# A minibinder against urease accessory protein UreE

The binder covers a patch of UreE made of loops near the N-terminus and a nearby strand with its adjoining turn. This surface mixes hydrophobic side chains with exposed backbone and charged groups. The target comes from Pseudomonadota, and the binder has 92 residues.

Target sequence: MDVITEIVGNINQFGDNTFQKDPVLLTSDQRTSPHMMISSEEGRNLRISLPRGEELDDGDILLIDAKVLVIVNAAPENLFIVQPNSSIDWAIAGFQLGNLHRPVRFTGDAMLTPVDPMVADILSKLDISYSQKKIPFSGRRVGAWGVHSHEH

Starting binder: DIDERLREIIEELNWSEEDKEELLQAIEDVRKDDTEEAWRKLYRILRRLGKKNGNKEYVFLLIQAIRRKRRNGKSVDSILETMLEIFEAAAQ

This is the structural model for those sequences.
Amino acid sequence: MDVITEIVGNINQFGDNTFQKDPVLLTSDQRTSPHMMISSEEGRNLRISLPRGEELDDGDILLIDAKVLVIVNAAPENLFIVQPNSSIDWAIAGFQLGNLHRPVRFTGDAMLTPVDPMVADILSKLDISYSQKKIPFSGRRVGAWGVHSHEH
Amino acid sequence: DIDERLREIIEELNWSEEDKEELLQAIEDVRKDDTEEAWRKLYRILRRLGKKNGNKEYVFLLIQAIRRKRRNGKSVDSILETMLEIFEAAAQ
């Protein structure tokens, strides 16, 4: 049993590399849990014990075992894919999702948010385009605390 | 004791003895003088020797891990344990 008390790094910062990857498939809710027992796709048993407030992101490296990196993969989840047709509708959708305290991620041309009846109701009333798919909840996060830059 | 373990693992690397000694000296320098300048010198040495010896990917991972630990206020000893783990992986 390996105990993971910190994140080693993130594979997405590497570009091309020759490491073998052993994924751990985690939902967005699981990625916010500081303490849990998980198994990798290759059968490694891991105990996650992270400091409070740390979240796991897609591509996070949990463990290195010779040439193998145990990495976090974002699991597919039922998501609304919100694709507003105008700049003002993007702003309205973002404001409404924020007002509902819904987690949101951005993929360049869409907002992703977990399926929720209140979200569906508001988007429909505002005539804002959306669809539903089961896909990984990944993409750029919006900082709730207004962080525009960070020192390393 | 971590110093001896780290020396043993570095000796297992497929590197020249000259390169191993240069790395060990850089590690000793950061242990003696825990400053940003000393760490940046270590990173330069790690990058050069990692590229020269075919371990560029492990060195990139190591530097990333060190920077994360330093940002989180971890001790030099804790960072040396991370070095040990990554060099163990590279030696296999």

Binder helices 4 and 5 face target residues Glu6 to Phe19 and Ile64 to Lys67. All structures and binding effects here are predicted by computation, and none is measured. Each trial mutates the parent, meaning the best binder so far.

## Helix 4 over Val8 and Phe19

Trial 1 makes A65K+N72F. Binder Ala65 grazes target Val8, and binder Asn72 grazes target Glu54. Predicted binding is much weaker, and the complex cannot be modelled reliably. Lysine may be too large for the space beside Val8, although either mutation could be responsible.

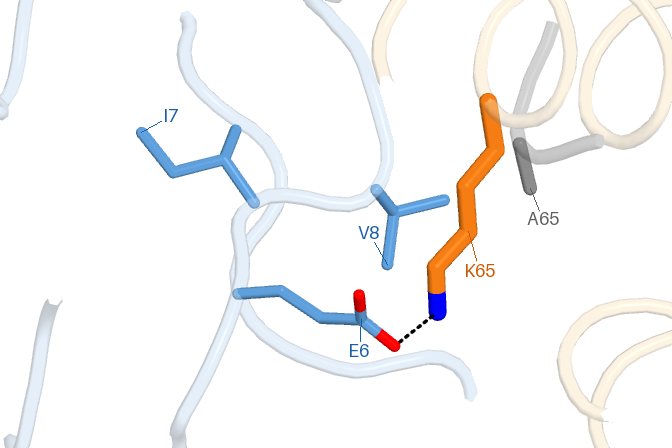
A65K beside target Glu6, Ile7 and Val8, with the old side chain gray, the new one orange and target residues blue. The close-ups each come from a single predicted structure, whose polar contacts are dashed; only those that persist from model to model count as bonds in the text.

Trial 2 makes Y58V. Binder Tyr58 lies against target Phe19, Ile64 and Ala66 and hydrogen-bonds to the Ala66 backbone. The predicted effect is strongly negative, leaving no dependable binding geometry. Valine probably lacks the reach to fill this site, and its side chain cannot form the hydrogen bond.

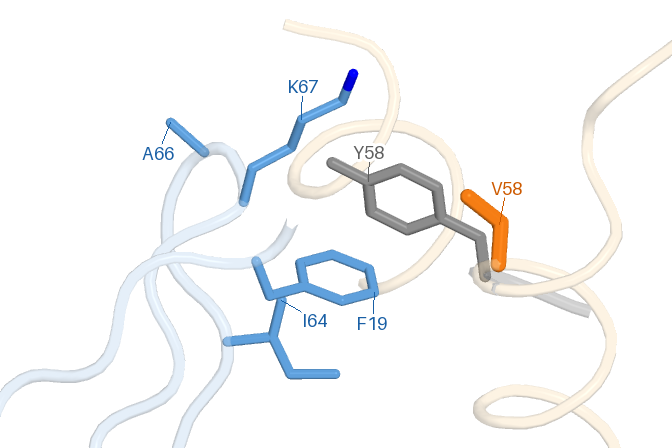
Y58V near target Phe19, Ile64, Ala66 and Lys67.

Trial 3, Y58Q+R71A, replaces the same tyrosine along with binder Arg71, which touches target His152. The variant is far inferior by the score, and its placement is uncertain. Glutamine can donate a hydrogen bond but has no ring to lay against Phe19, which may matter. The share due to R71A is unknown.

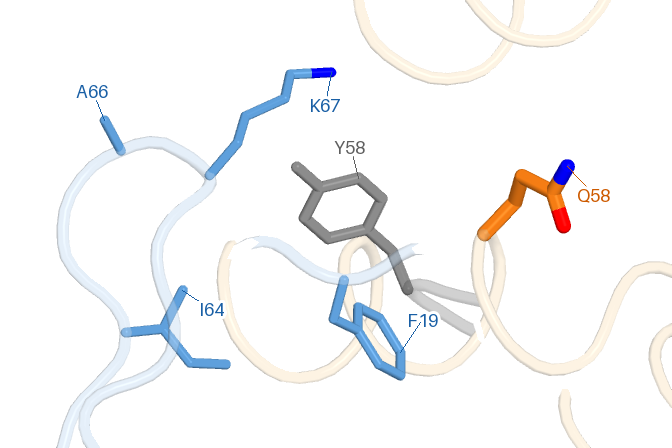
Y58Q near target Phe19, Ile64, Ala66 and Lys67.

## Around Gln13 and Phe14

Trial 4 makes F60D+E85Q. Binder Phe60 rests on target Gln13 and Phe14, while binder Glu85, on helix 5, has no steady contact. Predicted binding is stronger, and the variant becomes the parent.

Binder Asp60 still touches Phe14, and Gln85 hydrogen-bonds to the backbone of target Ile64. An amide can donate to a backbone carbonyl where a carboxylate cannot, a plausible benefit, though neither mutation is tested alone. Binder Lys74 gains a salt bridge to target Glu54, and binder Ser78 a hydrogen bond to target Glu6. Binder Gln64 loses its Gly9 contact and its original bond to Gln13.

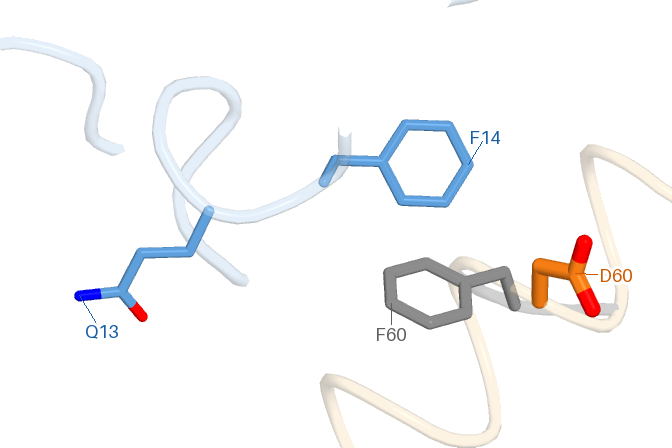
F60D beside target Gln13 and Phe14.

Trial 5 makes Q64H. In this parent, binder Gln64 hydrogen-bonds to the target backbone at Asn10 and Gln13. The mutation is predicted to boost binding and is carried forward. Histidine keeps the Asn10 bond and lies against Gln13 and Phe14, while binder Arg68 gains contact with target Gly9. A flat, polar ring seems suited to a site offering both backbone and an aromatic neighbour.

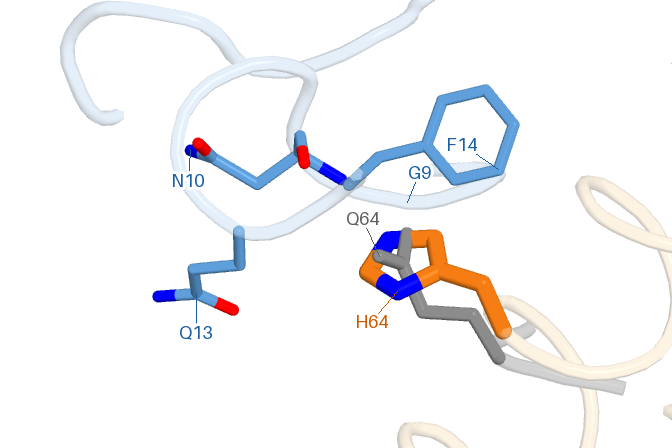
Q64H among target Gly9, Asn10, Gln13 and Phe14.

## The Asn17 to Phe19 loop

Trial 6 makes E57Y+I86K. Binder Glu57 contacts target Asn17, Thr18 and Phe19, hydrogen-bonds to the Thr18 backbone and side chain, and forms a salt bridge with target Lys67. Binder Ile86 touches target Ile64. Predicted binding is far weaker, with no trustworthy arrangement of the chains. Removing the carboxylate and putting a charge beside Ile64 could both be costly.

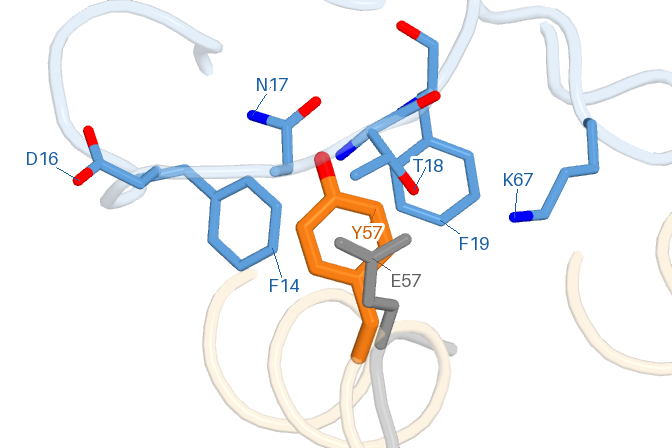
E57Y, laid onto the parent's pose, near target Asn17, Thr18, Phe19 and Lys67.

Trial 7 changes that glutamate alone, with E57V. This is predicted to diminish binding sharply. Valine retains only the contact with target Phe19, so the bonds to Thr18 and Lys67 probably account for much of the glutamate's value.

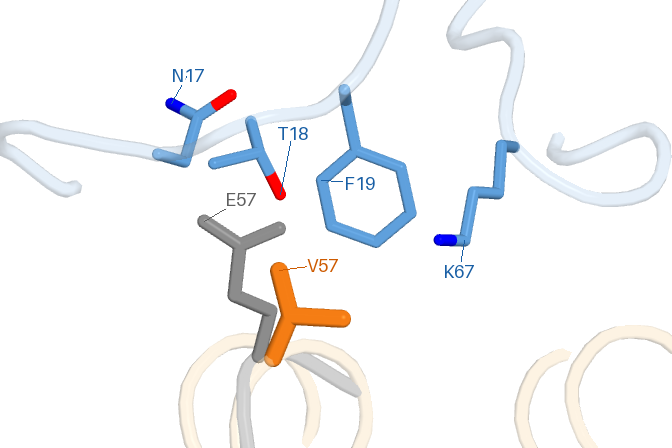
E57V near target Asn17, Thr18, Phe19 and Lys67.

## Helix 4 from Val8 to Ala66

Trial 8 makes A65G, removing a binder methyl group that now sits against target Val8. Predicted binding is essentially unchanged, and the parent stays. Glycine only brushes Val8, suggesting that the methyl contributes little.

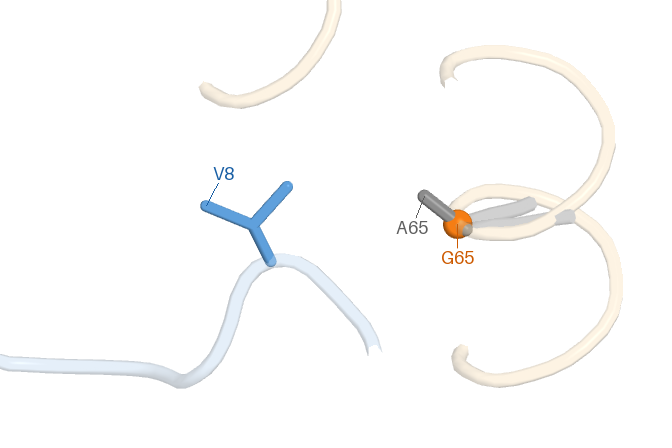
A65G beside target Val8.

Trial 9, H64Y, replaces the binder histidine that bonds to the target Asn10 backbone and touches Gln13 and Phe14. The predicted effect is neutral, so histidine remains. Tyrosine preserves those interactions, reaches Gly9 and hydrogen-bonds to Gln13. However, binder Ala65 loses Val8, and binder Arg68 loses a salt bridge to the target's Asp60. The gains and losses may cancel.

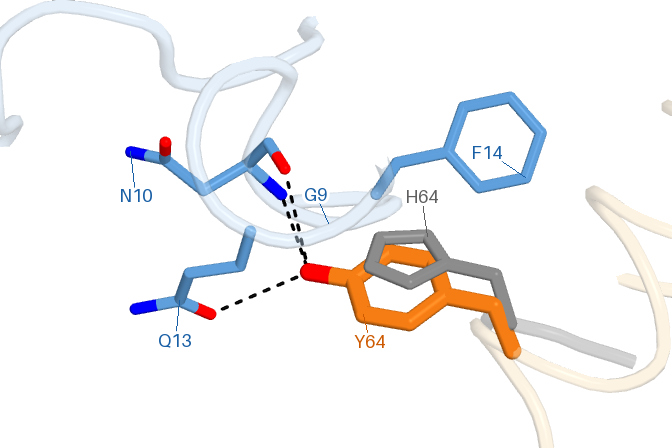
H64Y among target Gly9, Asn10, Gln13 and Phe14.

Trial 10 makes Y58I+S78R. Binder Tyr58 touches target Phe19 and Ala66 and bonds to the Ala66 backbone, and binder Ser78 bonds to target Glu6. The predicted effect is strongly negative. Ile58 keeps only Phe19, and binder Gln85 loses its backbone bond to target Ile64, although Arg78 forms a salt bridge with Glu6. As with valine, losing the ring and its hydrogen bond is the likely cause, but S78R may contribute.

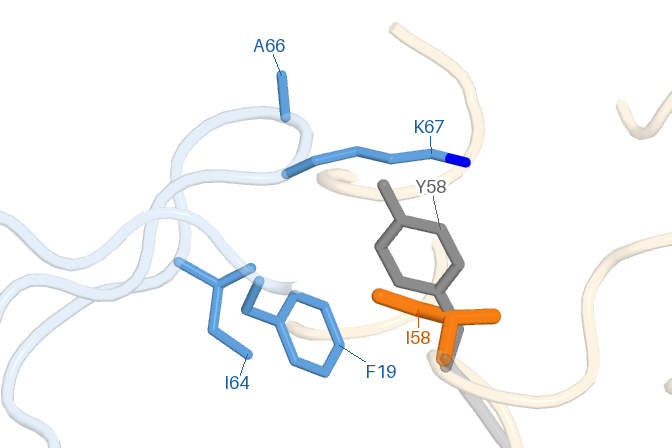
Y58I near target Phe19, Ile64, Ala66 and Lys67.

## The Glu6 to Asn10 stretch and its neighbours

Trial 11 makes R68F+N72R. Binder Arg68 touches target Gly9 and pairs with the target's Asp60, while binder Asn72 has no lasting contact. The variant is superior by the score and becomes the parent.

Phe68 spreads across target Ile7, Val8, Gly9 and Asn10, whereas Arg72 only skims Glu151 and His152. Binder Lys69 gains contact with target Glu6, binder Arg71 bonds to target Gln13, and binder Ala89 loses target Ile64. Glycine leaves the backbone exposed to a flat ring, so Phe68 is the likelier contributor, though it is not isolated.

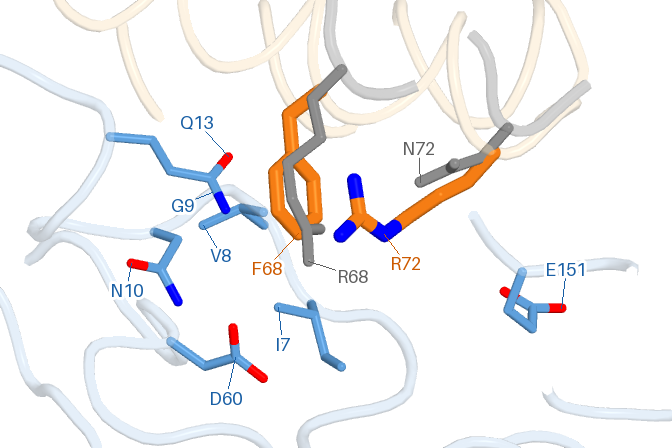
R68F+N72R with target Ile7 to Asn10, Gln13, Asp60 and Glu151.

Trial 12 makes S78T+T82I on helix 5. Binder Ser78 bonds to target Glu6, and binder Thr82 touches target Val8. Predicted binding holds about level, and neither mutation is kept. Thr78 touches Glu6 without the hydrogen bond, and Ile82 stays on Val8. Binder Lys69 gains a bond to the target Ile7 backbone, and binder Lys74 a salt bridge to Glu6, perhaps compensating.

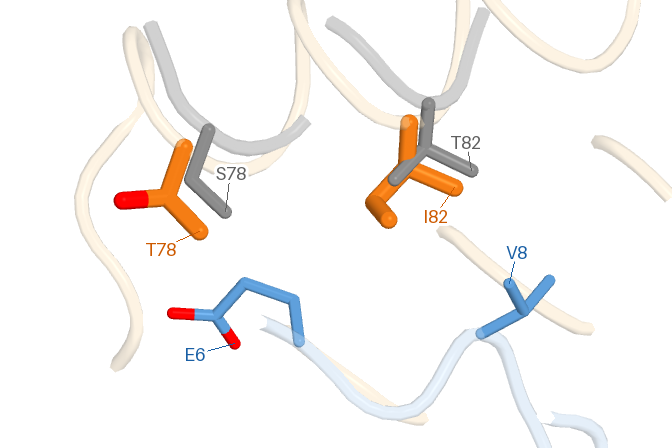
S78T+T82I beside target Glu6 and Val8.

Trial 13, Y58H+S78T, replaces the binder tyrosine on target Phe19 and Ala66 and the serine bonded to Glu6. The variant is comparable by the score, so the parent stands.

His58 keeps the Phe19 contact and the Ala66 backbone bond and also touches target Lys67. Thr78 and the two lysines make the same new contacts as in trial 12, although binder Lys69 no longer lies against Glu6, and binder Ala89 regains target Ile64. Histidine shares tyrosine's ring and hydrogen-bond donor, a combination that valine, isoleucine and glutamine lack, which may explain the tolerance.

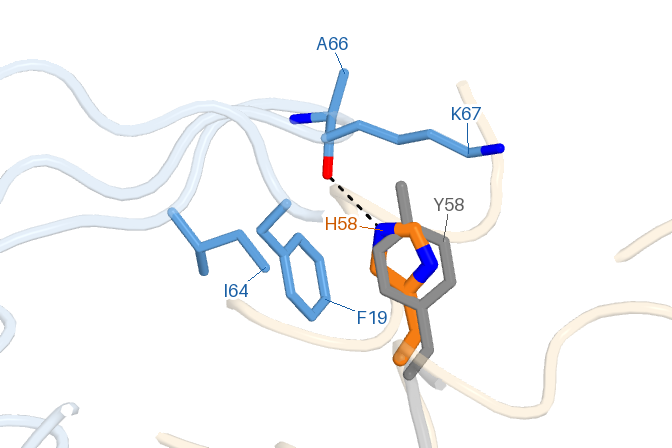
Y58H near target Phe19, Ile64, Ala66 and Lys67.

Trial 14 makes D60E+K69N. Binder Asp60 touches target Phe14, and binder Lys69 forms a salt bridge with target Glu6. The predicted effect is negligible, and the parent is retained. Glu60 stays on Phe14, Asn69 bonds to the target backbone at Ile7 and Val8, and binder Lys74 pairs with Glu6, possibly replacing the lost bridge. Nonpolar contacts also shift: target Ile64 gains binder Tyr58 but loses Leu61 and Ile86.

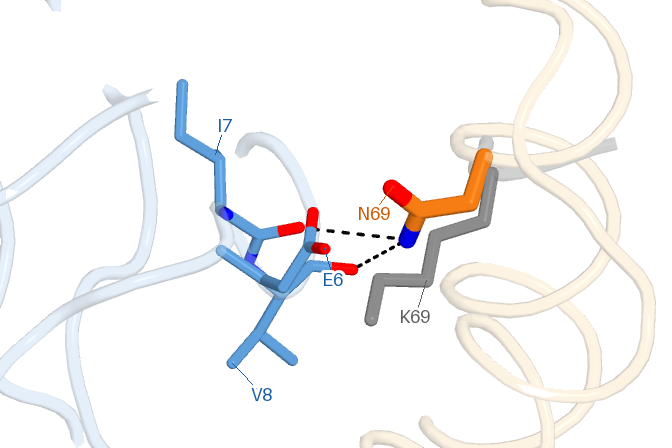
K69N beside target Glu6, Ile7 and Val8.

## Helix 4 facing Thr18 and Lys67

Trial 15 makes E57T+A65R. Binder Glu57 bonds to target Thr18 and Lys67, and binder Ala65 touches target Val8. The pair is predicted to diminish binding greatly, and no reliable complex emerges. Threonine is short and uncharged, while arginine may crowd Val8, so either could explain the loss.

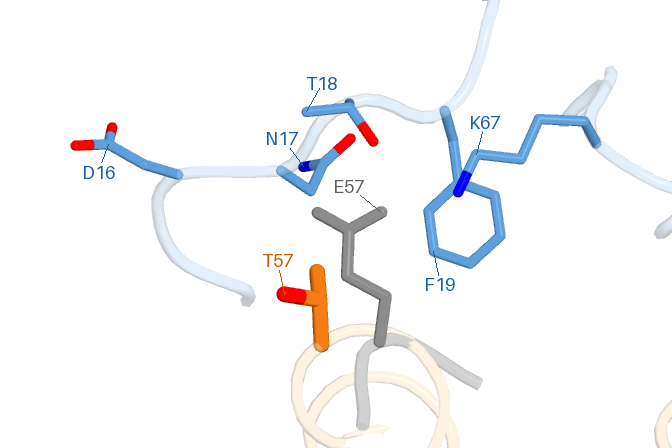
E57T, laid onto the parent's pose, near target Asn17, Thr18, Phe19 and Lys67.

Trial 16, E57L+D60E, replaces the same glutamate and the binder aspartate on target Phe14. Predicted binding is weaker, and the parent stays. Leu57 touches only target Phe19, while Glu60 keeps Phe14. Binder Ala89 gains target Ile64, and binder Lys69 loses close contact with Glu6. Since D60E appears tolerated in trial 14, the missing Thr18 and Lys67 bonds are the probable cause.

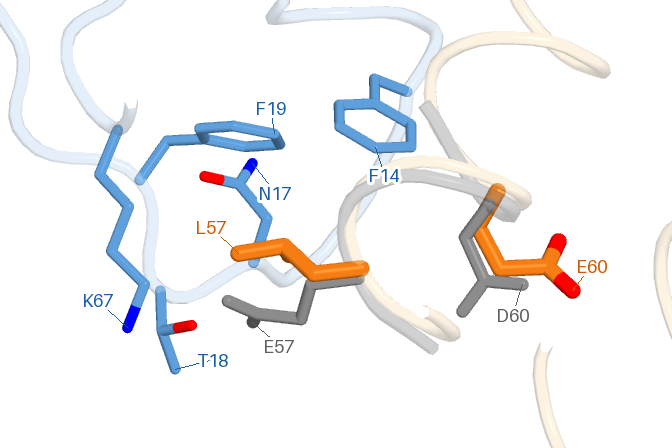
E57L+D60E near target Phe14, Asn17, Thr18, Phe19 and Lys67.

## What this surface wants

The best design comes from trial 11 and carries F60D+Q64H+R68F+N72R+E85Q. It is far superior to the start by the score, and its interface is predicted with confidence.

Final binder: DIDERLREIIEELNWSEEDKEELLQAIEDVRKDDTEEAWRKLYRILRRLGKKNGNKEYVDLLIHAIRFKRRRGKSVDSILETMLQIFEAAAQ

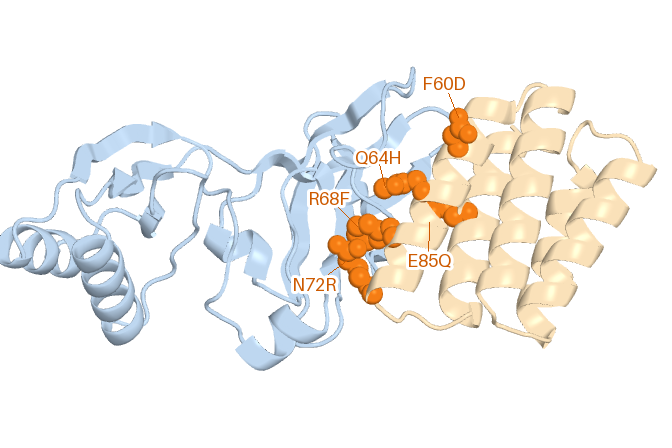
The final complex, with the target pale blue, the binder pale orange and side chains that differ from the start as orange spheres.

The predictions favor glutamate at binder position 57, facing target Thr18 and Lys67, and a hydrogen-bonding ring, tyrosine or histidine, at 58 between target Phe19 and Ala66. They favor a similar ring at 64, against target Asn10, Gln13 and Phe14. Binder Leu61 and Ile86, neither changed alone, supply nonpolar contact with target Ile64.

With support only from paired mutations, they also favor phenylalanine at binder position 68 over target Gly9, glutamine at 85 for the target Ile64 backbone, and an acidic residue at 60. Binder positions 69, 78 and 82 appear to tolerate modest changes.

The predictions argue against uncharged replacements at 57 and side chains without a ring at 58. Position 65 is best kept small, and 86 nonpolar, although the unfavorable charged residues tried there always come with another mutation.